Interviewer: A proline sits within a helix at this site on the target, a GntR family transcriptional regulator.

The target sequence is MNRDQFFFHDLSHFPIVTAKHGGAPDGYSASWIREMEMLVNNPQPFVLVVPDMRQEAGHEDRKAMVEWQTTNMPRLRARCRAFIAVERDAEALEKIRKRAEKMARAFDMPFLAVASATEAMQCAREVLGQAGPGGFNLS

The starting minibinder is MSEEEKEEFRRELEEFFRKQIELTKREIREAKERGDEEGAREAERFLRMIRGMARLQKDGYLGED

Here is the predicted structure of the unmutated complex.
């Protein structure tokens, strides 16, 4: 997997993948989808951390991303061990947690929301360290 | 993002999920007709996932951010 081809995801701590936040120009979804294709085609499982759930992407780009996620849910579920959102505002965090619970049921995978980036990284490491039922806590 | 843009987004996704459900139902039927039991089970699982996503969209949990 060529990490130099990632513009909207930070892979410096792979297998912890952090979504980059910033401007989302028209046509952003095509690049985002290409990056997601590379991630789900890579055999190593990963965790996706989203530091800011607010998206600035236009209507067409948001539609395309939802459509890709829907049609590729089995591929995503096979490789992505958790989706972890960060939201520092307490009221917004509660709304995101309710959304995460519903998303987790639909994807049959963990969707979590935490109050800080530090907590998100800790959570990501725990998920990756306990990927199998034979983790150290089981014995 | 305006209320008009949010409403248009919801309508477009609603149509998308409706089409995906119908396509997947057809895939289940075709798999059963050719005796592909594993293919039918996989398509039935996918149908359940798509219906879950369609419910999230209907309840406003997809892309209203």
């Amino acid at each position: 997997m060529n990490r130099d081809q990632f513009f909207f995801h930070d892979l410096s701590h792979f297998p912890i993948v952090t979504a980059k936040h910033g401007g989302a120009p028209d046509g952003y979804s095509a690049s985002w989808i290409r990056e997601m294709e590379m991630l789900v085609n890579n055999p190593q499982p990963f965790v996706l951390v989203v530091p800011d759930m607010r998206q600035e992407a236009g209507h067409e780009d948001r539609k395309a991303m939802v459509e890709w996620q829907t049609t590729n849910m089995p591929r995503l579920r096979a490789r992505c061990r958790a989706f972890i959102a960060v939201e520092r505002d307490a009221e917004a965090l509660e709304k995101i947690r309710k959304r995460a619970e519903k998303m987790a049921r639909a994807f049959d995978m963990p969707f979590l929301a935490v109050a800080s980036a530090t907590e998100a990284m800790q959570c990501a490491r725990e998920v990756l360290g306990q990927a199998g039922p034979g983790g150290f806590n089981l014995s | 993002m305006s209320e008009e843009e949010k409403e248009e987004f919801r309508r477009e996704l609603e149509e998308f999920f409706r089409k995906q459900i119908e396509l997947t139902k057809r895939e289940i039927r075709e798999a059963k007709e050719r005796g592909d039991e594993e293919g039918a089970r996989e398509a039935e699982r996918f149908l359940r996932m798509i219906r879950g996503m369609a419910r999230l969209q209907k309840d406003g949990y997809l892309g209203e951010d």

How do they meet?

Designer: The binder's first helix lies along the target from His59 to Thr71. Its second helix and tail cover that proline, Pro74, along with Met73 and a patch from Arg99 to Phe107. All structures and effects here are computed by prediction, not measured.

Interviewer: Start with the replacements F9I and E12R, in the first helix.

Designer: The candidate ranks lower. Phe9 lay against the target's His59, Arg62 and Lys63, while Glu12 hydrogen-bonded to His59. The new complex has no reliable pose, so losing the ring and putting arginine near Lys63 are both only suspects.

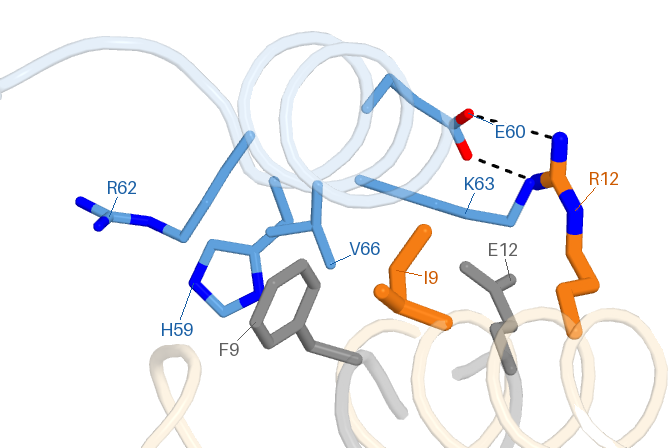
F9I and E12R by the target's His59, Arg62 and Lys63, with old side chains gray, new ones orange and target residues blue. Each close-up shows one of several predicted models, with close polar atoms joined by dashes; the text follows the consensus of the predictions, so the two can differ.

Interviewer: What about M1D, L56W and D65W?

Designer: Predicted binding is reduced. Met1 only grazed the target's Arg62, but Leu56 rested on Lys102 and Met103, and Asp65 paired with Arg99. The tryptophans may be too bulky, though the uncertain placement cannot confirm it.

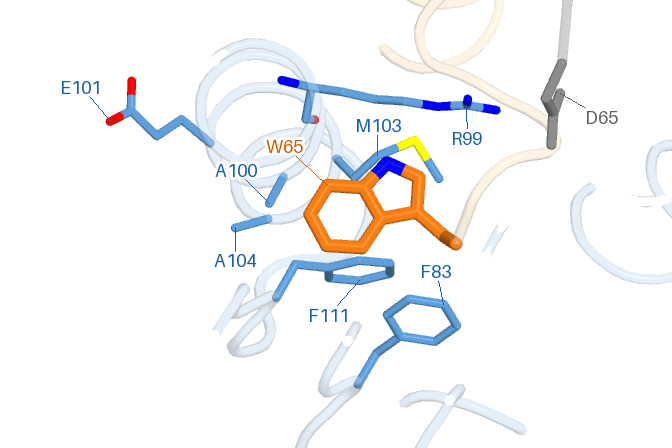
D65W, overlaid on the earlier pose, near the target's Arg99 and Met103.

Interviewer: And Q20E with L62A?

Designer: That ranks far lower, without a dependable pose. Gln20 merely brushed the target's Thr71, whereas the tail's Leu62 covered Met103. I suspect alanine's smaller greasy surface, but neither change is tested alone.

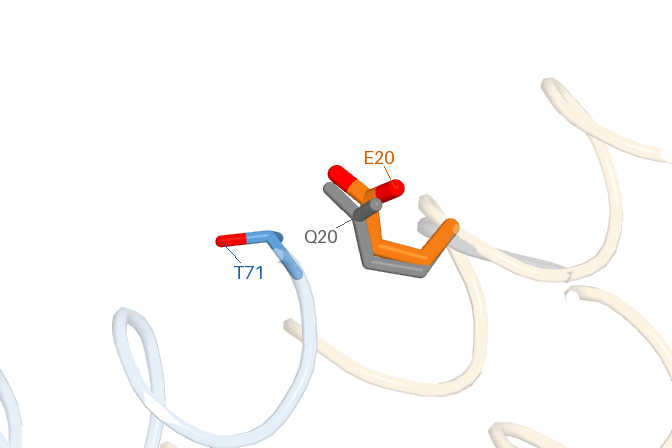
Q20E, overlaid on the earlier pose, beside the target's Thr71.

Interviewer: How do M1F, E5R and L62D fare?

Designer: They are expected to hurt. Met1 and Glu5 were marginal to the interface, while Asp62 puts a charge where leucine met the target's Met103. That is a plausible cost, although the binder's position is unresolved.

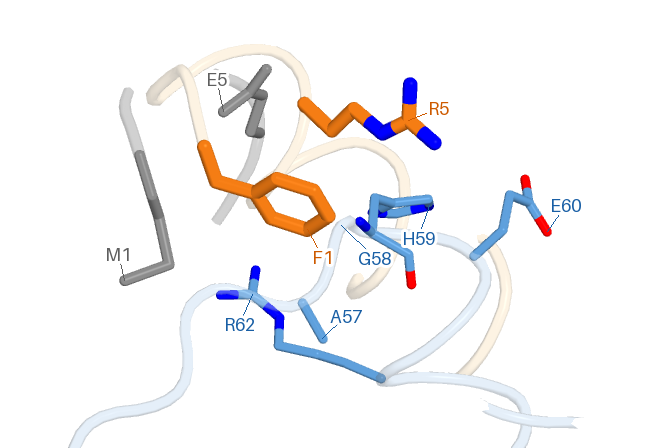
M1F and E5R, overlaid on the earlier pose, near the target's His59, Glu60 and Arg62.

Interviewer: Take E8N, in the first helix.

Designer: Predicted binding is essentially unchanged. Glu8 leaned on the target's His59, and the shorter asparagine hardly reaches it, while the binder's Leu13 picks up Lys63. The Glu8 contact looks dispensable. The starting design remains the incumbent.

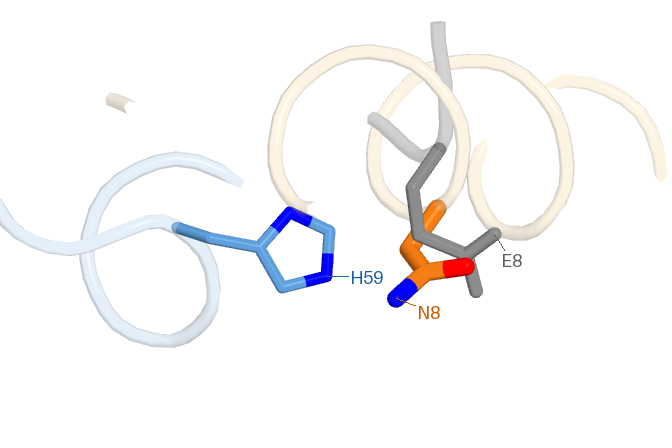
E8N beside the target's His59.

Interviewer: What does F46H do, in the second helix?

Designer: It ranks far higher and becomes the incumbent. Phe46 simply lay on the target's Pro74. Histidine keeps that contact, adds Thr71 and hydrogen-bonds to the Thr70 backbone. The binder's Ile50 also settles on Thr70, though its Asp65 loses the salt bridge to Arg99. A proline cannot donate a backbone hydrogen bond, often leaving a nearby carbonyl available, which may be why a polar ring suits this spot.

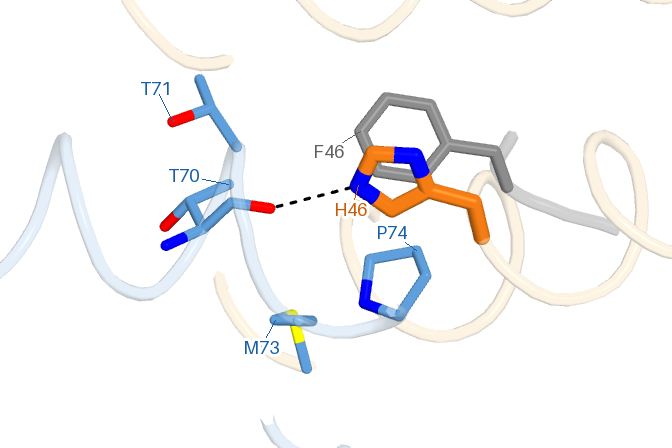
F46H among the target's Thr70, Thr71, Met73 and Pro74.

Interviewer: And F16K, back in the first helix?

Designer: It is computed to be strongly unfavorable. Phe16 spanned the target's Glu67, Thr70 and Thr71, and with lysine no trustworthy pose emerges. Even with a glutamate nearby, a flexible charged chain apparently cannot substitute for the broad ring.

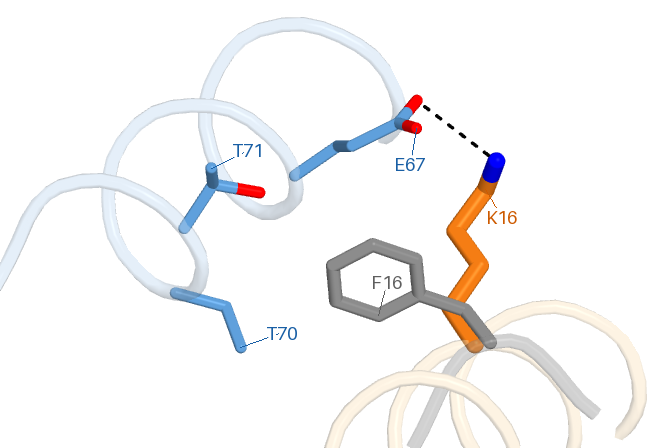
F16K by the target's Glu67, Thr70 and Thr71.

Interviewer: Suppose it is F16L, with E8K.

Designer: The pair ranks lower. Lys8 still touches the target's His59. Leu16 meets Val66 and Glu67 but misses Thr70 and Thr71, while the binder's Phe17 adds Val66. Leucine's shorter reach is the likelier cause, though it isn't isolated.

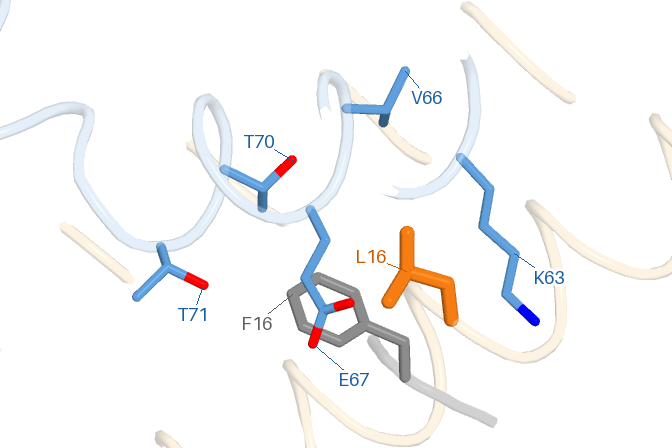
F16L near the target's Val66, Glu67, Thr70 and Thr71.

Interviewer: What of E5G, near the binder's start?

Designer: It is predicted to be harmless, but no gain, so it isn't kept. Glu5 scarcely touched the target's His59, glycine makes no lasting contact, and the binder's Glu8 leaves His59 too. These glutamates seem peripheral.

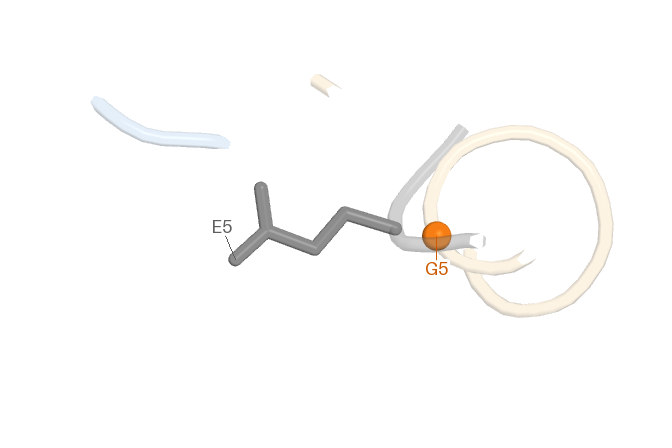
E5G, with no target residue close enough to draw.

Interviewer: Consider M1R, F9M and L13I.

Designer: Predicted binding is sharply reduced. In the incumbent, Met1 and Phe9 both lie on the target's His59 and Arg62, and Leu13 sits on Val66. The candidate has no credible pose. The ring is lost again, and isoleucine branches closer to the backbone than leucine, but I cannot apportion blame.

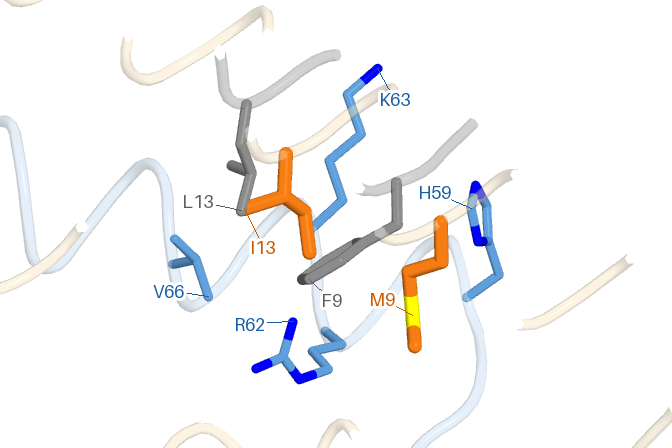
F9M and L13I by the target's His59, Arg62, Lys63 and Val66.

Interviewer: How about F9Y, L23K and D59E?

Designer: Together they are predicted to be helpful, and all carry forward. Tyr9 keeps phenylalanine's contacts with the target's His59, Arg62 and Lys63, and the binder's Leu13 gains Lys63. Position 23 stays off the interface. The binder's Asp59 had no stable partner, but the longer Glu59 forms a salt bridge with the target's Lys102. That may contribute, though the credit is shared.

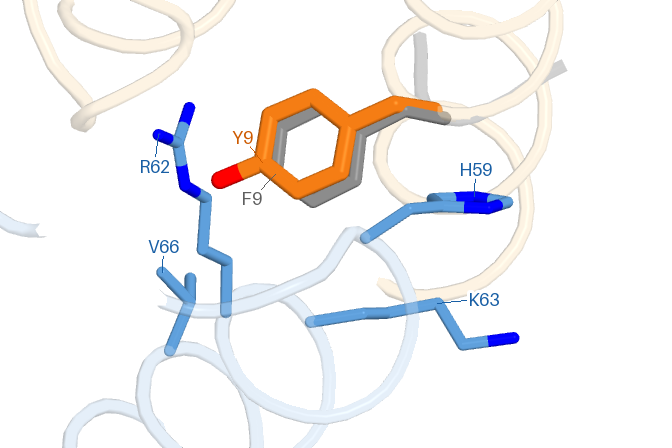
F9Y against the target's His59, Arg62 and Lys63.

Interviewer: Then E5Q with Y61R?

Designer: This ranks far below the incumbent, and its placement is unreliable. Position 5 tolerated glycine, so suspicion falls on the tail. Tyr61 lay against the target's Arg99 and Lys102, and arginine would bring positive charge to an already positive patch.

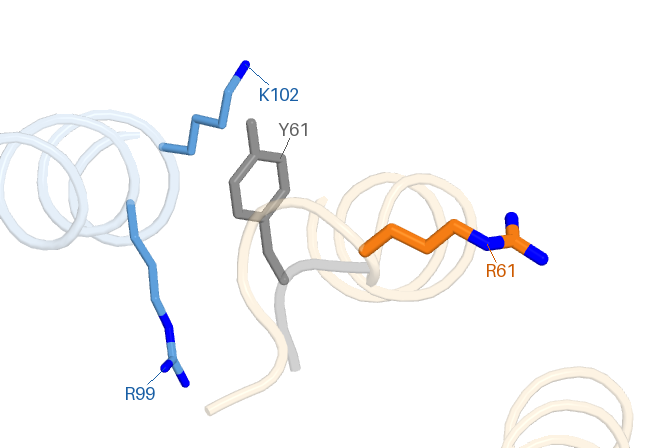
Y61R, overlaid on the earlier pose, by the target's Arg99 and Lys102.

Interviewer: What happens with Q20M, H46F and E59D?

Designer: They are computed to be unfavorable. Met20, like glutamine, only skims the target's Thr71. Phe46 still covers Thr71 and Pro74 but cannot make the Thr70 hydrogen bond, and the binder's Ile50 leaves Thr70. Asp59 loses the bridge to Lys102. This supports those polar links without separating their worth.

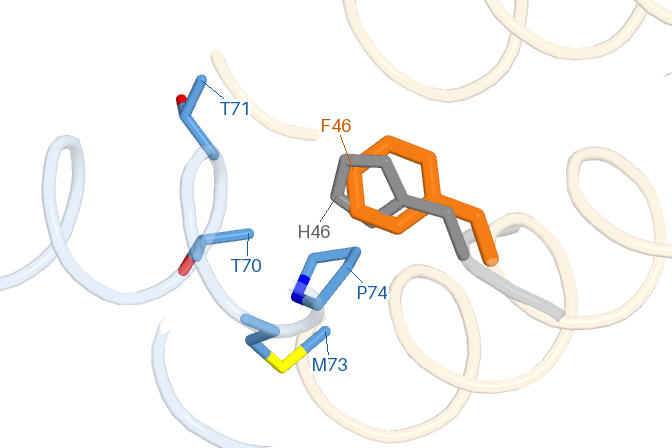
H46F among the target's Thr70, Thr71 and Pro74.

Interviewer: And L56Q alone, in the second helix?

Designer: It is expected to hurt badly. Leu56 fitted against the target's Lys102 and Met103, while glutamine retains only Met103. The shift spreads: the binder's Tyr9 trades Arg62 and Lys63 for Glu60, and new contacts with Val66 and Phe107 don't compensate. A nonpolar side chain here probably helps seat the whole binder.

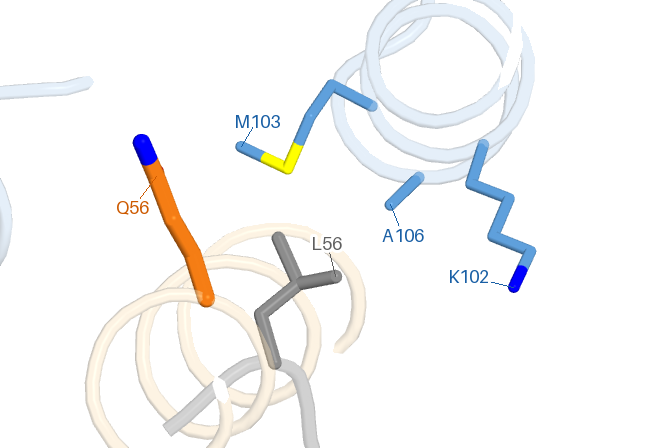
L56Q by the target's Lys102, Met103 and Ala106.

Interviewer: What about E12D and E42R?

Designer: Predicted binding is improved, making this the incumbent. Asp12 keeps glutamate's salt bridge to the target's Lys63, loses its hydrogen bond to His59, and remains near the like-charged Glu60. Position 42 makes no steady contact with either side chain. The binder's Arg45 is no longer close to the target's Arg77, perhaps easing repulsion, but its Glu8 now approaches Glu60. The contacts don't clearly explain the gain.

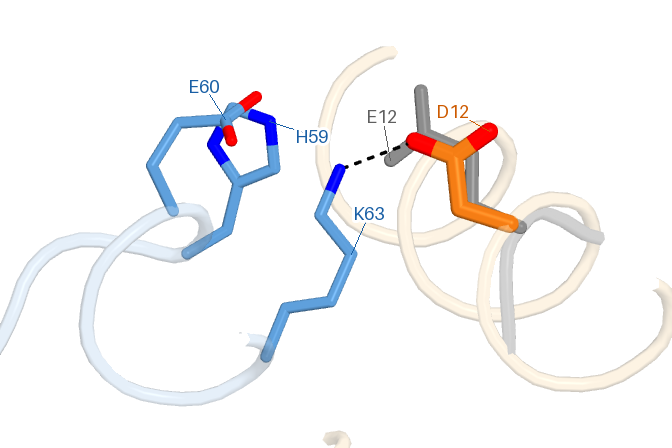
E12D near the target's His59, Glu60 and Lys63.

Interviewer: And E8R, M53L and L56F?

Designer: The candidate ranks much lower, although Arg8 turns the repulsion with the target's Glu60 into a salt bridge. Met53 reached Met73 and Phe107, whereas Leu53 meets Thr70 instead. Phe56 keeps leucine's partners and adds Arg99, but the binder's Tyr61 loses Lys102. Disturbed hydrophobic packing probably outweighs the new charge pair.

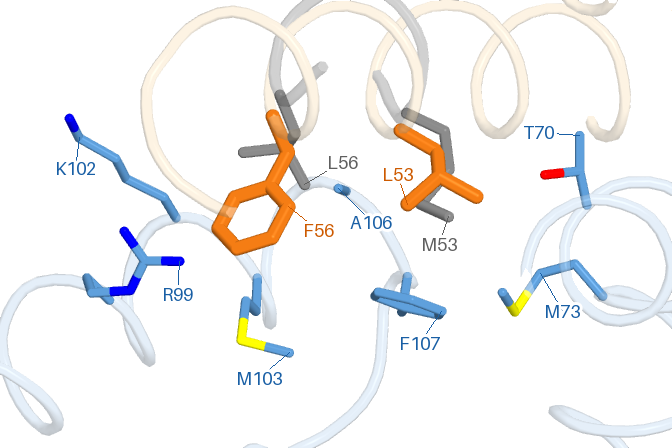
M53L and L56F among the target's Thr70, Met73, Lys102, Met103 and Phe107.

Interviewer: Which design comes out best?

Designer: The one carrying F9Y, E12D, L23K, E42R, F46H and D59E. It ranks far above the start, with a confidently predicted interface.

Its sequence is MSEEEKEEYRRDLEEFFRKQIEKTKREIREAKERGDEEGARRAERHLRMIRGMARLQKEGYLGED

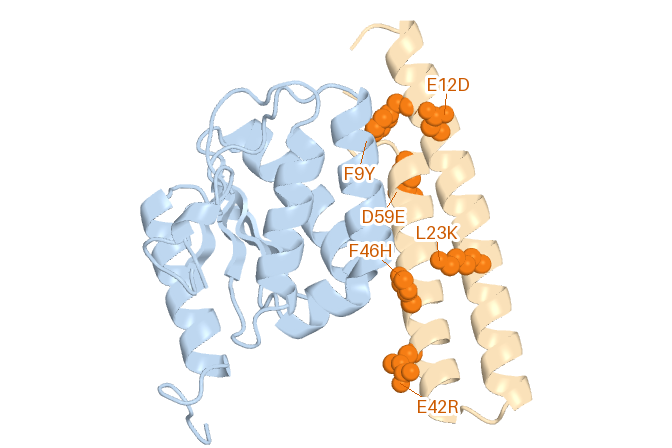
The final complex, with the target pale blue, the binder pale orange and side chains that differ from the start as orange spheres.

Interviewer: So what does this target want?

Designer: On the evidence of single replacements, the predictions favor histidine at binder position 46, hydrogen-bonding to the target's backbone beside Pro74, phenylalanine at 16 over Glu67 and Thr70, and leucine at 56 on Lys102 and Met103.

Combined replacements suggest, less firmly, an aromatic ring at 9, Leu13 on Val66, Met53 reaching Met73 and Phe107, Tyr61 against Arg99, and leucine at 62. Acids at 12 and 59 suit the target's Lys63 and Lys102, while binder positions 5 and 8 appear tolerant.

The predictions argue against charged or polar substitutes at 16 and 56, probably against extra bulk at 56 or positive charge at 61, and against giving up close packing for an outlying salt bridge.